The target is a HAD domain-containing protein from Stenotrophomonas.

Target sequence: MLSKLAGLLRAIGLTAPQSNATAPDVEQSPWREPRPGAVVVFVDVDGVLHRAENGSLEFAPVLTRVLLACPHADVVFSTNWRINASPEYLVNLLPPEVQDRVAGVTGVVEGQRFERELECMDYAERHGVLQFVAVDDNATLFLPGCHFLFRADRYDGLNDEAGARLSTWINFL

Starting nanobody binder, numbered sequentially like the target: QVQLVESGGGLVQAGGSLRLSCAASGSTENIHIRGWYRQAPGKQRELVAAISNLGKIKYADSVKGRFTLSRDNAKNTVYLQMNSLKPEDTAVYYCNVLTSNEYWGQGTQVTVSS

Every structure and binding outcome here comes from computation rather than measurement.

In the first trial, would S52N in the binder's CDR2 likely compromise its hold on the target?

Prediction: Unlikely; the hold would probably tighten greatly. S52 rests against target F172. Asparagine keeps that contact and adds a hydrogen bond to the F172 backbone, presumably because its amide reaches farther than serine's hydroxyl. Binder K58 loses its bond to the target N171 backbone, but the trade appears worthwhile. This becomes the running best.

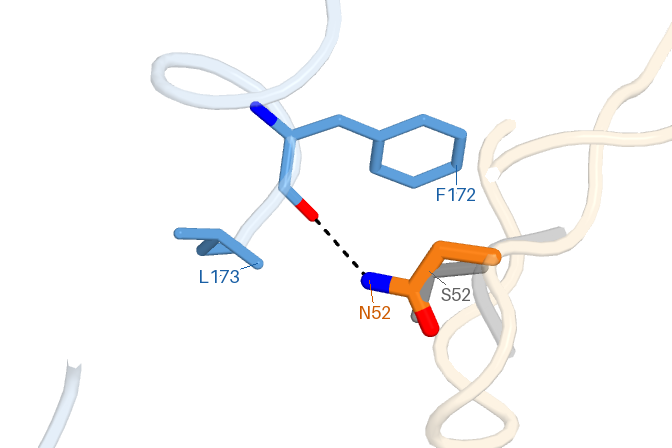
S52N beside target F172 and L173, with the old side chain gray, the new one orange and target residues blue. Throughout, dashed lines are the polar contacts of just the one model drawn; the text follows the consensus of the predictions, so the two can differ.

If I33V, S100T and E102Y were made together, would you call the result a stronger or weaker binder?

Prediction: Much weaker. In CDR1, I33 lies against target T168, W169 and F172. In CDR3, S100 touches target F150 and hydrogen-bonds with R151 and R165, while E102 grazes R165. The variant cannot be placed reliably, so no individual mutation can be blamed, and all are dropped.

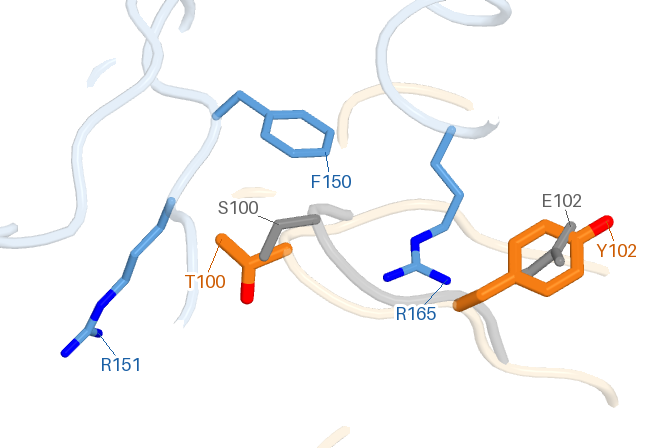
S100T and E102Y with target F150, R151 and R165.

What does I33V alone do to the interaction with the target?

Prediction: It loosens the interaction greatly. Valine still meets target W169 and F172 but no longer reaches T168. Isoleucine's extra carbon seems to matter for filling the space against this helix, and I33 stays.

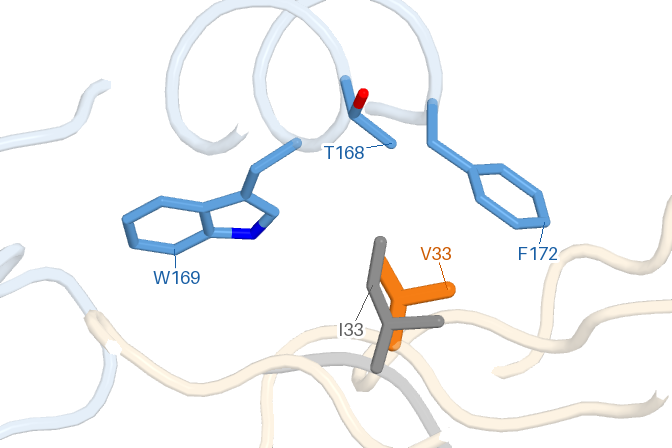
I33V with target T168, W169 and F172.

Would K58I in CDR2 likely compromise the binder's hold?

Prediction: Yes, likely compromising it severely. Both lysine and isoleucine touch target F172. Elsewhere, binder H32 gains contact with target F150, and binder S100 stops nestling against target R151. These modest shifts do not explain so large a drop. K58 is retained.

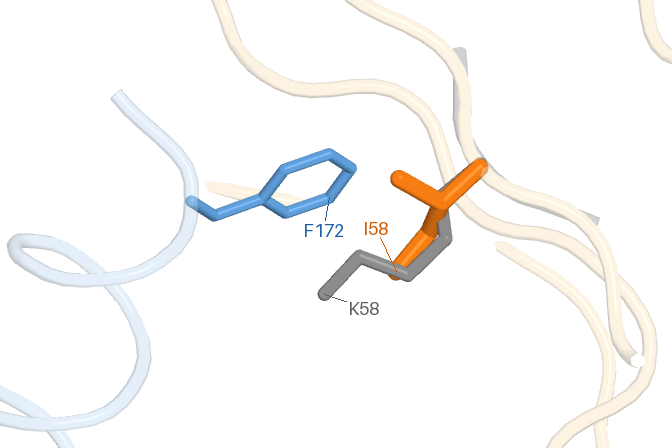
K58I beside target F172.

With E29Y, L54P and L98I, would you call the binder stronger or weaker?

Prediction: Much weaker. E29 in CDR1 touches target G145, L54 in CDR2 brushes target L173, and L98 in CDR3 leans on target R165 and T168. No dependable binding geometry emerges for the variant. Proline might distort CDR2, but the effects cannot be separated, and none of the mutations is kept.

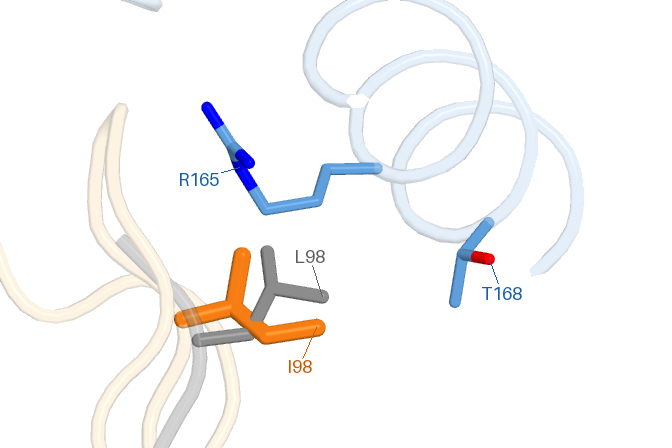
L98I with target R165 and T168.

What do H32Y, A50F and S100L do to the interaction?

Prediction: They loosen it greatly. Binder H32 hydrogen-bonds to the target L149 backbone and touches W169, A50 sits against target F172, and S100 bonds to the target R151 backbone. Every replacement is bulkier, and leucine has no hydroxyl, so crowding or a lost bond is plausible. The variant's placement is too uncertain to tell, and it is discarded.

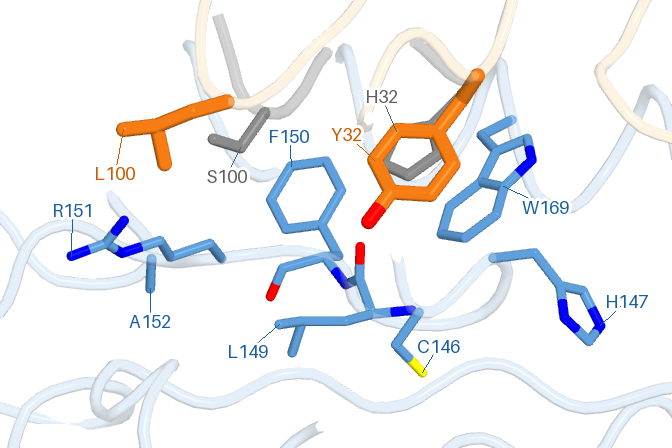
S100L and H32Y near target L149, F150, R151 and W169.

Would H32Q with K56W likely compromise the hold?

Prediction: Yes, likely by a wide margin. Glutamine removes the ring that meets target W169. Tryptophan replaces a flexible CDR2 lysine that lies along target F172 and bonds to the L173 backbone. Either could be costly, but the model gives no trustworthy complex to inspect. The running best still carries only S52N.

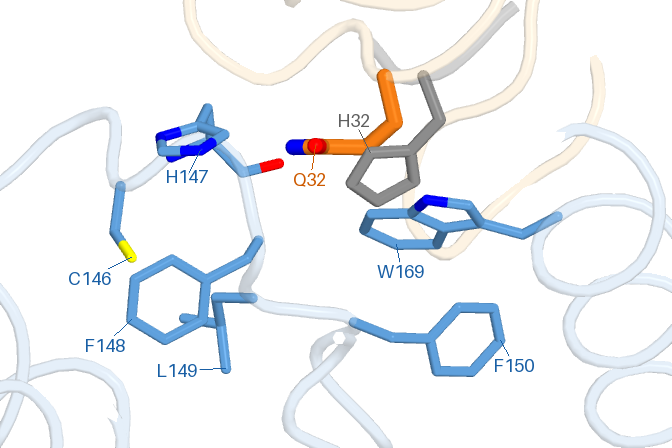
H32Q near target L149, F150 and W169.

If N30A and H32F were made in CDR1, would the binder be stronger or weaker?

Prediction: Stronger. Alanine gives up N30's hydrogen bond to the target C146 backbone and only skims G145, C146 and H147. Phenylalanine gives up H32's bond to target L149 but settles against both F150 and W169. Binder E29 also loses target G145, and binder I33 loses target W169. A nonpolar ring among aromatic neighbors may outweigh these losses, although neither mutation is tested alone. Both join the running best.

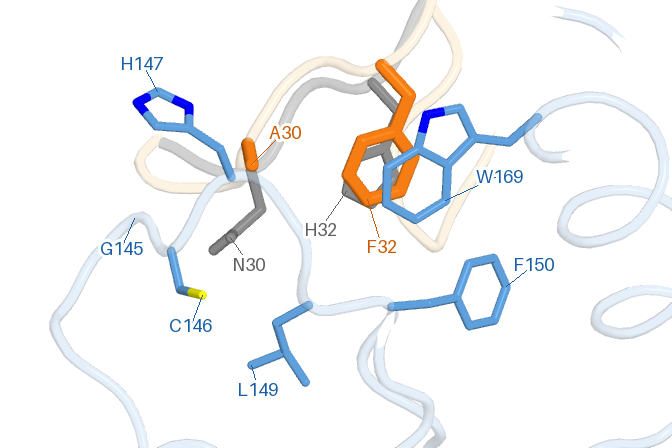
H32F and N30A near target C146, L149, F150 and W169.

What do T28D and R34T do to the interaction?

Prediction: Nothing notable; the interaction holds. Binder position 28 only brushes target G145 as either residue, and position 34 makes no lasting contact. Their peripheral roles probably explain why the changes in charge are tolerated. Neither is carried forward.

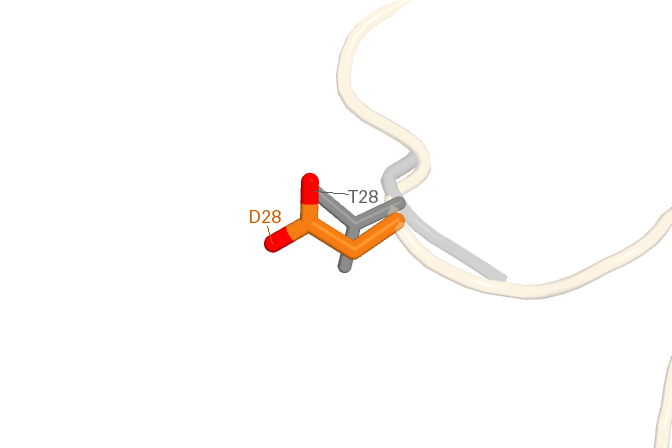
T28D, with no target residue close enough to be drawn.

Would N52F with E102D likely compromise the hold?

Prediction: Yes, likely compromising it badly. Phenylalanine's side chain cannot reproduce N52's hydrogen bond to the target F172 backbone, while aspartate shortens a residue only just reaching target R165. The lost bond is a reasonable suspect, but the variant has no credible docked position to confirm it. Both mutations are dropped.

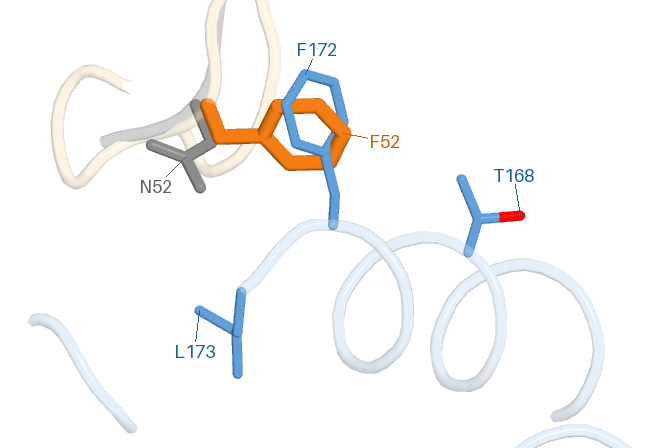
N52F with target T168, F172 and L173.

Would you expect I33Q to give a stronger or weaker binder?

Prediction: Weaker. Glutamine keeps target F172 but loses T168. Binder F32 trades target F150 for F172 and L173, and binder A30 moves against target G145. Valine also lost T168, which suggests that isoleucine's shape suits this spot as well as its nonpolar character. I33 remains.

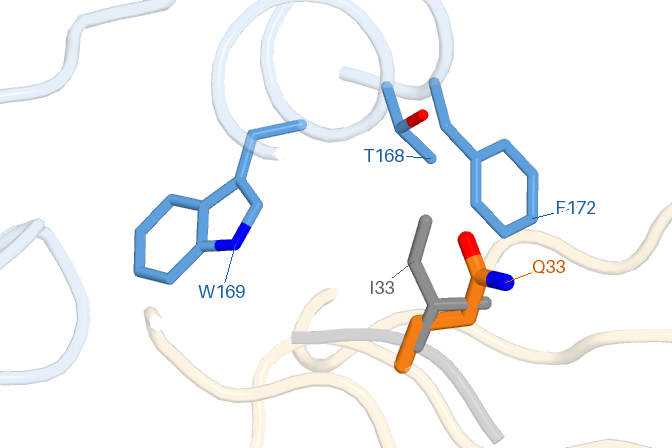
I33Q with target T168, W169 and F172.

What do A30Y, I57T and L98N do to the interaction?

Prediction: They tighten it. Where alanine made only glancing contact, tyrosine spreads across target A139, G145, L149 and R151. N98 exchanges leucine's contacts with target R165 and T168 for a hydrogen bond to R165. Position 57 in CDR2 hardly meets target F172 before or after.

Target R165 also gains contact with binder F32 and a salt bridge with binder E102, while binder S100 loses its backbone bond to R165 and its snug fit against target R151. The broad ring and the new polar partners could both contribute. All three mutations enter the running best.

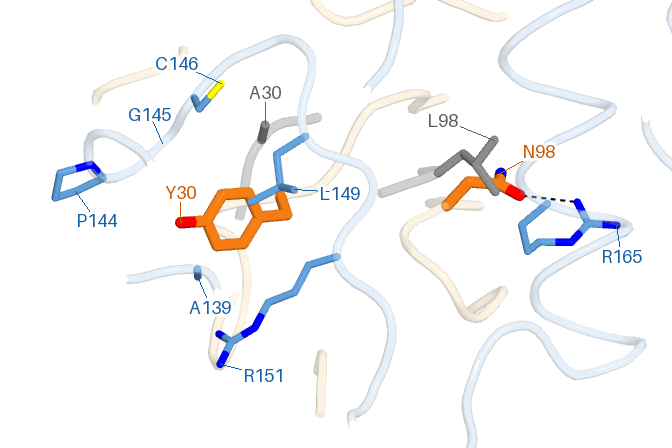
A30Y and L98N with target A139, G145, L149, R151 and R165.

Would N52S with T99I likely compromise the hold?

Prediction: Yes, likely to a large degree. Serine restores the starting residue, which lacked the bond to the target F172 backbone. Isoleucine replaces a CDR3 threonine that lightly touches target F150 and R165. The variant's position is unresolved, so T99I may share responsibility, though the result agrees with the first trial. Neither is kept.

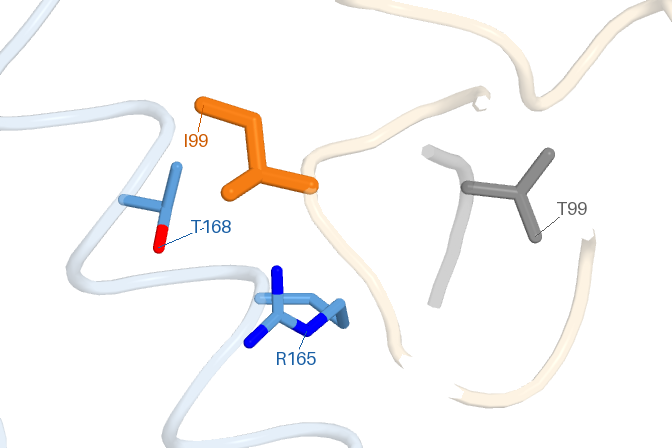
T99I near target R165 and T168.

If Y30S were made, would the binder be stronger or weaker?

Prediction: Much weaker. Serine touches target H147 but abandons the patch tyrosine covered. Binder S100 regains its earlier contacts, while binder N98 and E102 lose their bonds to target R165. This lone mutation suggests that tyrosine both supplies contact surface and helps position CDR3. Y30 stays.

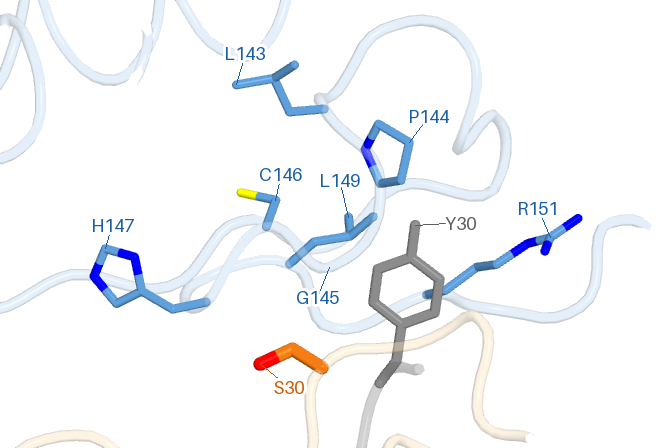
Y30S near target G145, H147, L149 and R151.

What do I51V and N101G do to the interaction?

Prediction: They loosen it. Position 51 in CDR2 stays at the fringe of target F172. In CDR3, N101 rests on target E161, whereas glycine only grazes E161 and R165. Lost contact or added loop flexibility could be responsible, though an effect of valine cannot be excluded. Both are set aside.

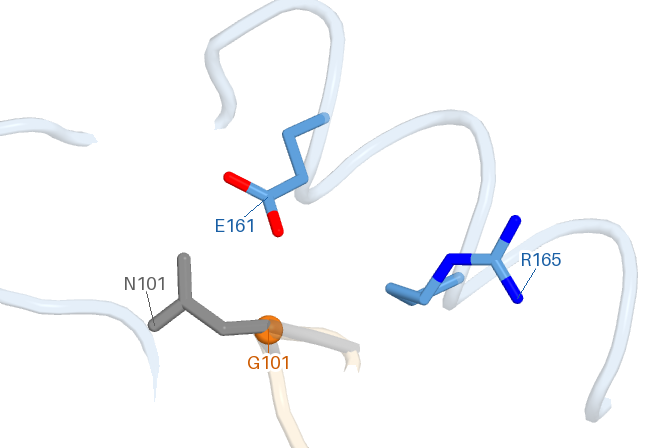
N101G with target E161 and R165.

Would I33L with N52R likely compromise the hold?

Prediction: Yes, likely compromising it greatly. Leucine moves the branch point of the side chain against target T168 and F172, and arginine puts a long, charged group where a compact amide bonds to the F172 backbone. Either might fit poorly, but no convincing complex is modelled. The running best is unchanged.

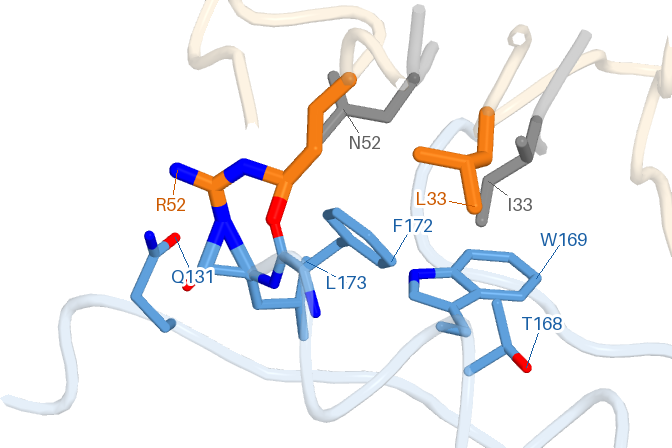
N52R and I33L near target T168, W169, F172 and L173.

The best design overall carries N30Y, H32F, S52N, I57T and L98N. It has a confidently modelled interface and is predicted to bind far more strongly than the start.

Final sequence: QVQLVESGGGLVQAGGSLRLSCAASGSTEYIFIRGWYRQAPGKQRELVAAINNLGKTKYADSVKGRFTLSRDNAKNTVYLQMNSLKPEDTAVYYCNVNTSNEYWGQGTQVTVSS

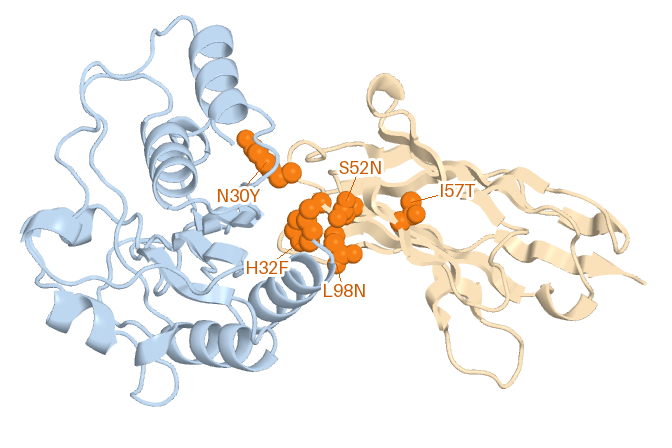
The final complex, with the target pale blue, the binder pale orange and side chains that differ from the start as orange spheres.

The predictions favor a binder that surrounds target F172, with isoleucine at 33 also reaching T168, a compact amide at 52 bonding to the F172 backbone, and lysine at 58. The retained A50 and K56 complete this cluster, though neither is tested alone. They also favor tyrosine at 30, covering target A139, G145, L149 and R151. With less direct evidence, they support phenylalanine at 32 against target F150 and W169, and polar CDR3 residues: N98 and E102 for target R165, S100 for R151, and N101 for E161.

They argue against valine or glutamine at binder position 33, serine at 30 or 52, and isoleucine at 58. Bulky replacements at 50, 52 and 56 also look risky, although these appear only in combination with other mutations.